Side-chain substitutions in a minibinder against a BRO family protein

This site on a BRO family protein from Eubacteriales poses a problem of mixed chemistry: lysines and arginines lie among acidic groups, exposed backbone and hydrophobic patches, and a 94-residue helical minibinder has to accommodate them together. All structures and changes in binding here are computed, not measured.

Target sequence: MKYYTAEEAAKKLKVSTGHVYELVKRGQIKKKEGMGRSIRIPSTELGKVSTERNYFTYNAEKIEVINTHLGKVRKLKSDDLFVCVDIIKAIGIKDSYAIVKAIDKKYTRLLNRNEAKELGIFVNQCGILVITYNGLKEYSKRSMSPISWDKFLKELKVNYYEQVEFKEEKESNQLINMFEGHKVEMIQENGQVLFELYSTGMALGYIKTDTKNSVQGVPKIYERPFKSRIDKVLENADIEPFVHDVRKYLTEEQLYDFMLEAKTEKCKSFRKWVTNEVLPGIRKTGGYVDNSNKFVDNYFSNLSLETKQIIKQELENKNEELFIQKEKIDKQLTENIKVIKQIENTL

Starting binder: MDNLDKLSLFLQFLYNDDEFDDAFIAFFYLSLEYDKEYDDAQDDFYKNPEDGETDEEFKEELERIFQKYLPRFRKLLEKFEDEEIMEEFERLMS

Each variant is compared with the parent sequence, the best design up to that point. Residues belong to the binder unless assigned to the target.

1. Provided Asp35 to Ala and Lys47 to Tyr are both present in helix 2, the binder's hold is predicted to tighten. Lys47 only grazes target Arg53, whereas the tyrosine ring lies against target His19 and Arg53. Ala35 still meets target Gln125 but gives up a hydrogen bond to the backbone of target Cys126. The added packing may outweigh that loss, though neither substitution is tested alone. Both are carried forward.

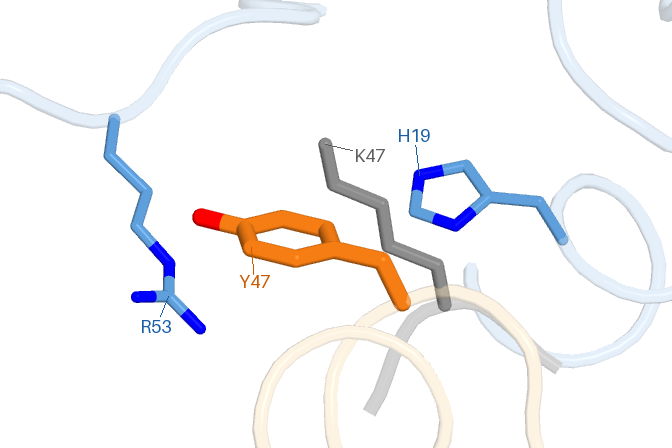
Lys47 to Tyr beside target His19 and Arg53, with the old binder overlaid on the new pose (old side chain gray, new orange, target residues blue). Throughout, dashed lines are the polar contacts of just the one model drawn; the text goes by what most predictions agree on, which may be fewer bonds.

2. The variant with Gln12 to Lys and Phe20 to Gln is expected to be far less able to bind. In the parent, Gln12 on helix 1 hydrogen-bonds to target Asn112, Glu115 and the Leu110 backbone, while loop residue Phe20 rests against target Arg224. Lysine lacks the amide's ability to both donate and accept hydrogen bonds, which may matter, but no reliable complex emerges to inspect.

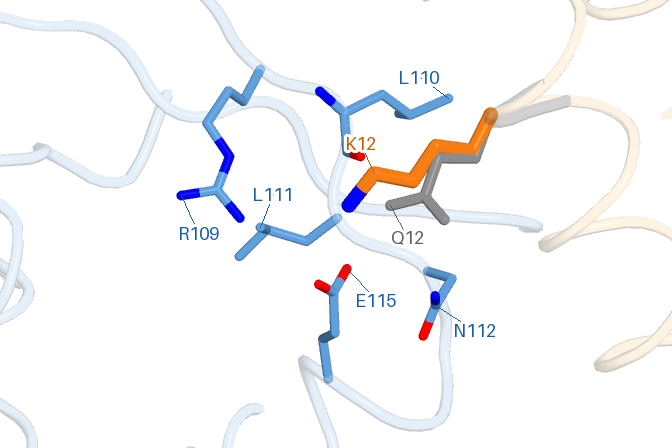
Gln12 to Lys, placed on the parent's pose, near target Leu110, Asn112 and Glu115.

3. Taken together, Asp17 to Gln and Asp39 to Tyr strongly disfavor predicted binding. Loop residue Asp17 forms salt bridges with target Arg224 and Lys227, as Asp39 in helix 2 does with target Arg53. The variant cannot be placed with confidence, plausibly because neutral side chains forfeit these charge pairings.

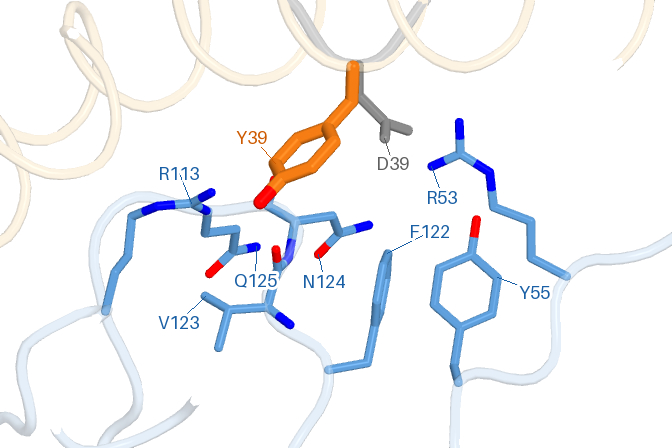
Asp39 to Tyr, placed on the parent's pose, near target Arg53, Tyr55 and Asn124.

4. With Ala35 to Ser and Tyr47 to Ile, modelled engagement is comparable to the parent's. Serine adds a hydrogen bond to the backbone of target Asn124, while isoleucine trades the ring's packing for glancing contact with target His19 and Thr51. The effects may cancel, or both may be small. The parent sequence stays.

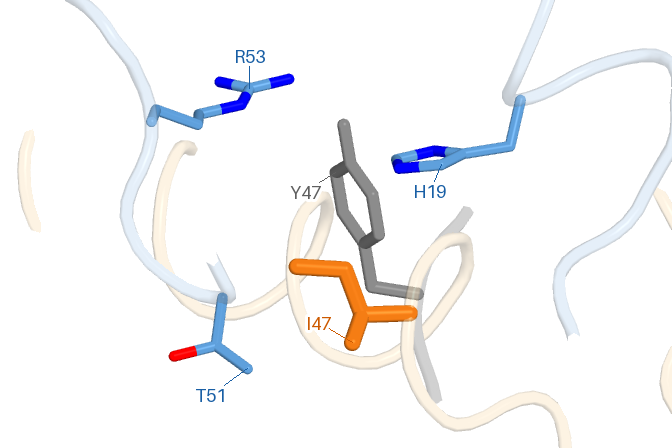
Tyr47 to Ile with target His19, Thr51 and Arg53.

5. Carrying Gln12 to Val and Asp51 to Phe, the binder is predicted to associate far less readily. Valine touches target Leu110 and Asn112 but cannot supply glutamine's side-chain hydrogen bonds. Loop position 51 makes no lasting target contact before or after, so suspicion falls on position 12, although an effect of Phe51 on the fold remains possible.

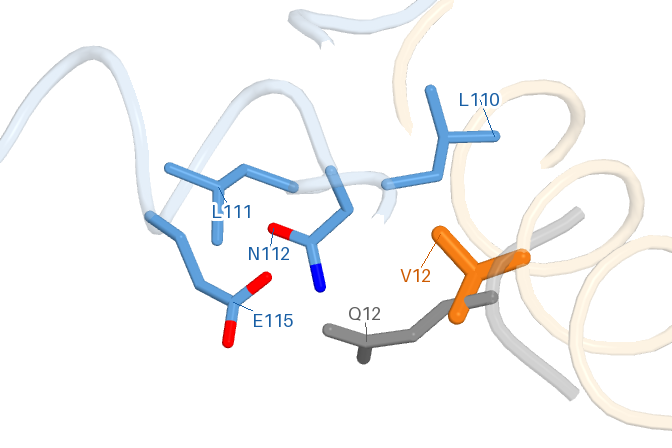
Gln12 to Val with target Leu110, Asn112 and Glu115.

6. Once Tyr15 to Asp and Phe20 to Trp are introduced, the computed hold loosens greatly. Tyr15, late in helix 1, nestles among target Val100, Lys105, Leu110 and Leu129 and hydrogen-bonds to target Thr108. A small carboxylate probably suits this largely hydrophobic niche poorly, and tryptophan adds bulk beside target Arg224. No dependable binding mode is found, and their contributions remain unresolved.

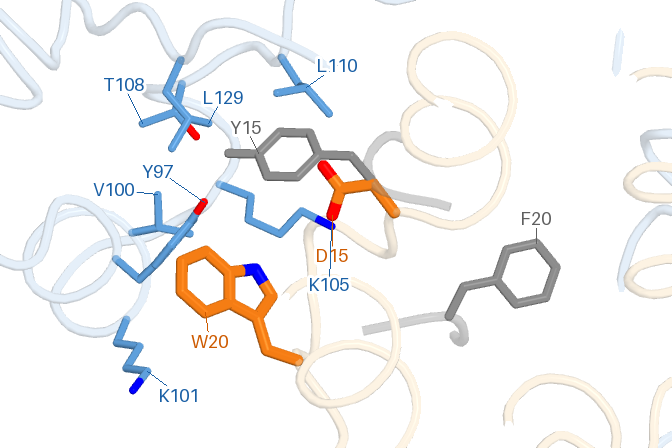
Tyr15 to Asp and Phe20 to Trp, placed on the parent's pose, with target Val100, Lys105, Thr108 and Leu110.

7. Ala35 to Gly with Tyr46 to Phe is expected to leave the binder far less able to bind. Glycine loses the contact with target Gln125 and may destabilize helix 2. Yet Phe46 lies against target His19 and Glu22, where tyrosine only brushes the glutamate, so the contacts do not readily explain so large a decline.

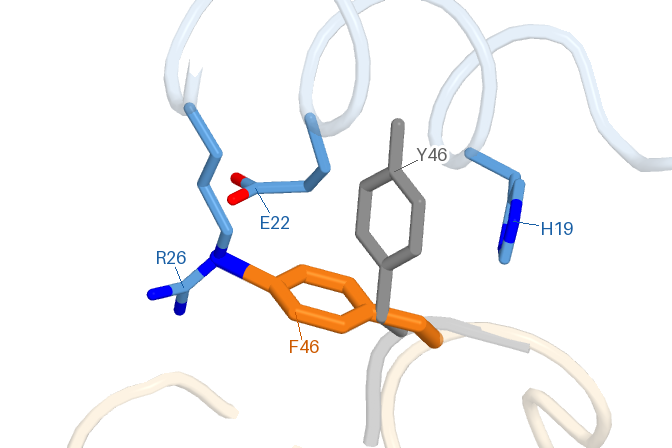
Tyr46 to Phe near target His19, Glu22 and Arg26, with the old binder overlaid on the new pose.

8. As a pair, Gln12 to His and Phe20 to Trp strongly disfavor modelled binding. No convincing complex forms. A rigid imidazole may fail to reproduce glutamine's hydrogen bonds to target Leu110, Asn112 and Glu115, but Trp20, also present in variant 6, could equally be responsible.

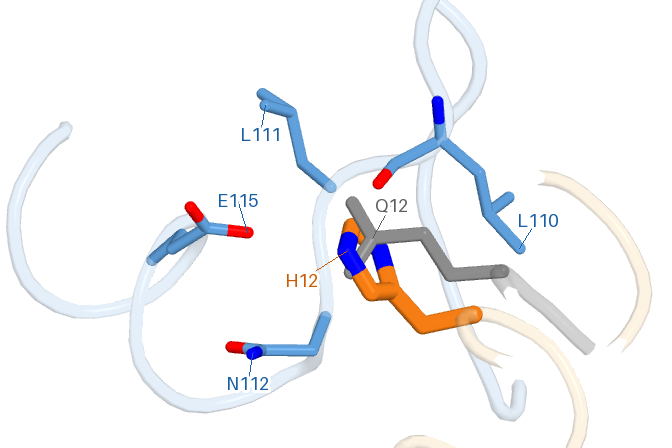
Gln12 to His with target Leu110, Asn112 and Glu115.

9. With Ile25 to Glu and Asp43 to Asn, both in helix 2, predicted engagement improves. Ile25 has no persistent partner in the parent, whereas glutamate lies along target Tyr97 and forms a salt bridge with target Lys101. Asn43 exchanges a salt bridge to target Arg53 for hydrogen bonds to target Arg53 and Tyr55. Either polar match could account for the gain, and both enter the parent sequence.

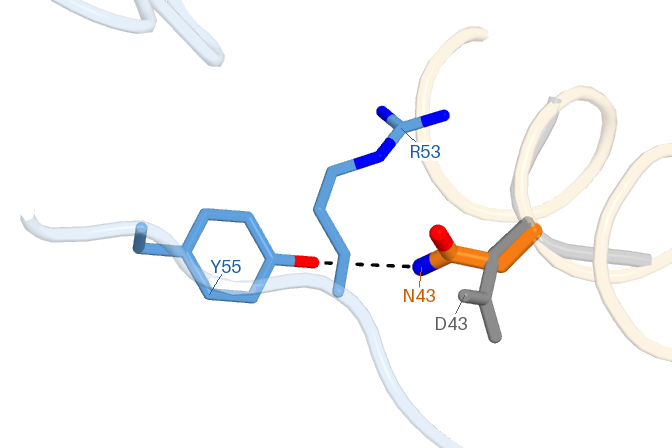
Asp43 to Asn near target Arg53 and Tyr55, with the old binder overlaid on the new pose.

10. When Ser8 to Arg and Gln42 to Lys are present, the hold is predicted to loosen sharply. Ser8 in helix 1 sits close against target Asn112, Arg113 and Cys126, where arginine may not fit. In helix 2, lysine brings positive charge where Gln42 hydrogen-bonds to target Arg53. Crowding and repulsion are only inferences, since the variant's placement is uncertain.

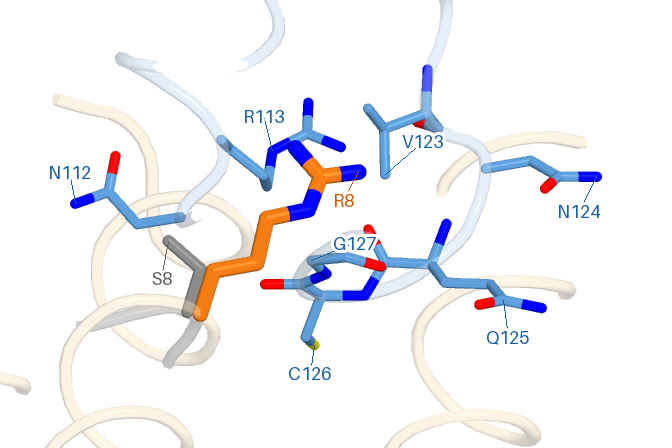
Ser8 to Arg, placed on the parent's pose, near target Asn112, Arg113 and Cys126.

11. The variant with Gln42 to Glu and Tyr47 to Met is expected to bind about as well as the parent. Glu42 gains a salt bridge to target Arg53 but approaches the like-charged target Glu22. Methionine keeps contact with target His19 while losing target Thr51, Glu52 and Arg53. Gains may offset losses, and neither substitution is kept.

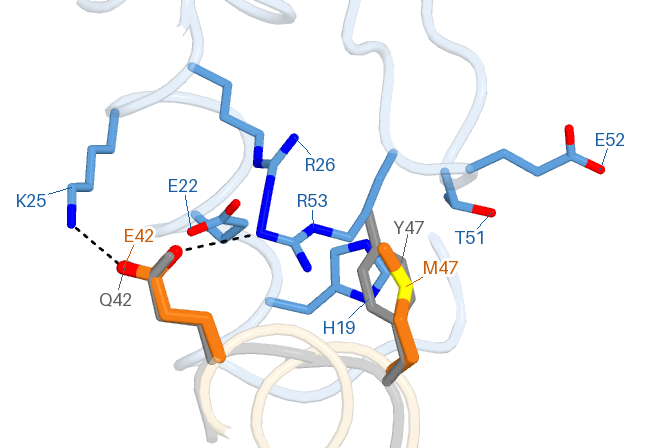
Tyr47 to Met and Gln42 to Glu with target His19, Glu22 and Arg53.

12. Taken together, Tyr46 to Leu and Glu84 to Tyr appear neutral for predicted binding. Leucine retains target His19 and adds a backbone hydrogen bond to it. Tyr84 in helix 4 merely skims target Arg224, surrendering glutamate's salt bridge to target Lys208 and hydrogen bonds to the backbone of target Lys227 and Ser228. The contacts leave this tolerance unexplained, and the parent is unchanged.

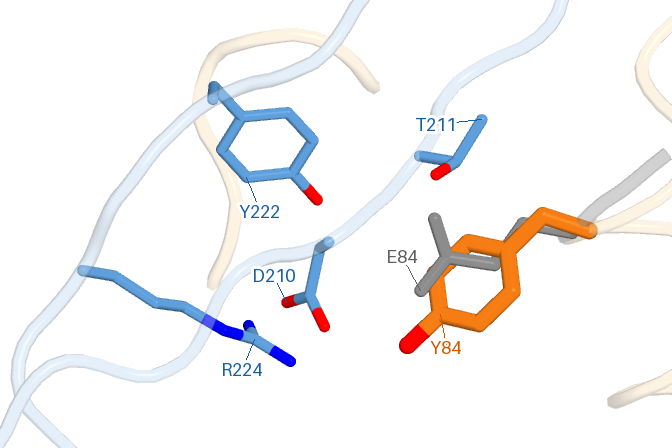
Glu84 to Tyr near target Asp210, Tyr222 and Arg224, with the old binder overlaid on the new pose.

13. With Gln12 to Val and Phe28 to Glu, computed engagement is greatly reduced. Valine again removes the hydrogen bonds at position 12. Glu28 in helix 2 still meets target Tyr97, but offers it a charge in place of an aromatic ring. The echo of variant 5 implicates valine without isolating it.

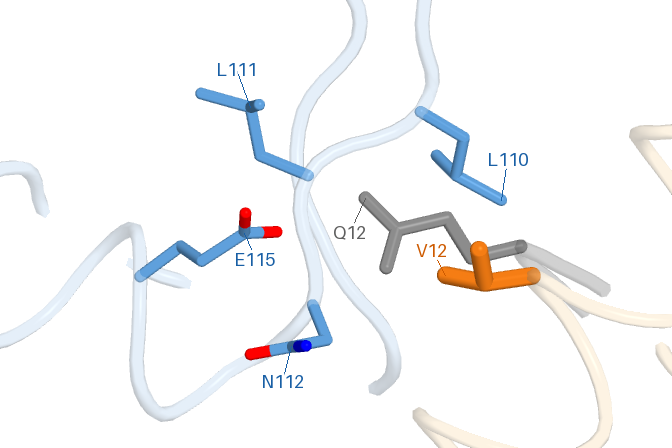
Gln12 to Val beside target Leu110, Leu111, Asn112 and Glu115.

14. Bearing Glu19 to Arg and Asp39 to Leu, the binder is predicted to associate far less readily. Arginine reverses a loop charge that pairs with target Lys212, and leucine can neither pair with target Arg53 nor hydrogen-bond to target Tyr55. Lost charge complementarity may be why no trustworthy arrangement emerges.

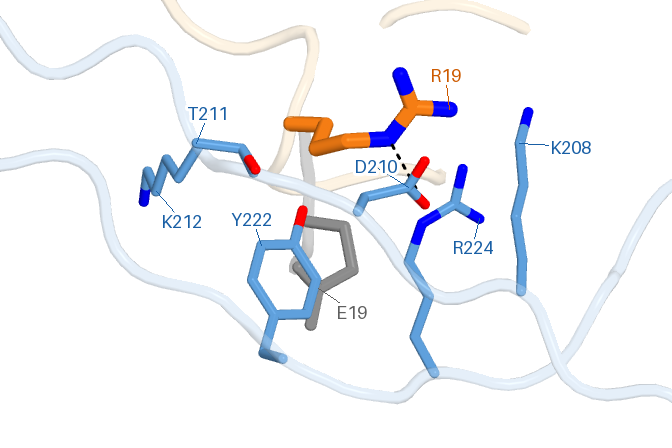
Glu19 to Arg with target Asp210, Lys212 and Arg224.

15. Provided Leu11 to Ala and Phe28 to Trp are both present, the modelled hold tightens. Phe28 contacts only target Tyr97, while the larger indole also reaches target Leu110, Gln125 and Cys126. In helix 1, Ala11 largely withdraws from target Cys126, perhaps making room for tryptophan, so the substitutions may work as a pair. Both are kept.

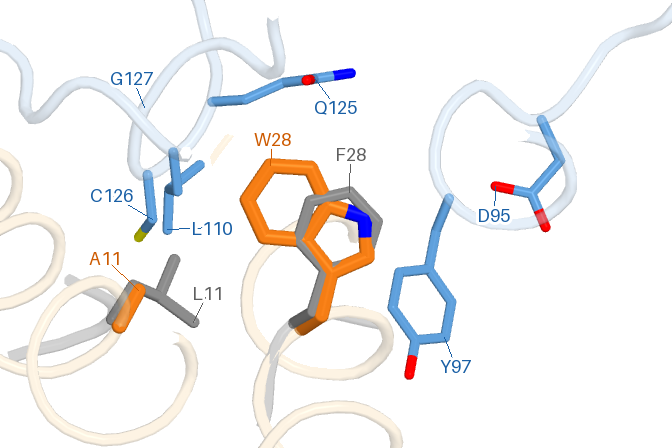
Phe28 to Trp and Leu11 to Ala with target Tyr97, Leu110, Gln125 and Cys126.

The best design is variant 15, which combines Ala11, Glu25, Trp28, Ala35, Asn43 and Tyr47. Its interface is confidently modelled, and its predicted binding is far better than the starting binder's.

Final sequence: MDNLDKLSLFAQFLYNDDEFDDAFEAFWYLSLEYAKEYDDAQNDFYYNPEDGETDEEFKEELERIFQKYLPRFRKLLEKFEDEEIMEEFERLMS

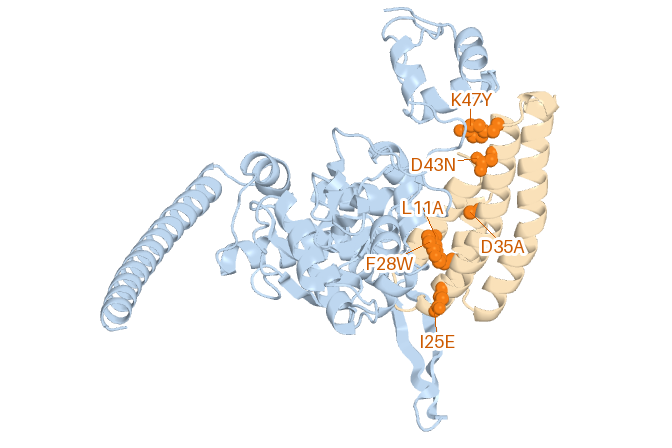
The final complex, with the target pale blue, the binder pale orange and side chains that differ from the start as orange spheres.

Because substitutions come in pairs, preferences at single positions are provisional. On helix 1, the predictions favor a small residue at 8, glutamine at 12 for hydrogen bonding, and tyrosine at 15 in the niche by target Leu110. On helix 2, they favor tryptophan at 28, accompanied by alanine at 11, and Asn43 and Tyr47 near target Arg53, although position 47 tolerates other hydrophobic side chains. Acids at 17, 19, 25 and 39 complement the target's lysines and arginines. The predictions argue against removing those acids, replacing Gln12 or Phe20, adding positive charge at 8 or 42, putting carboxylates at 15 or 28, or combining Gly35 with Phe46.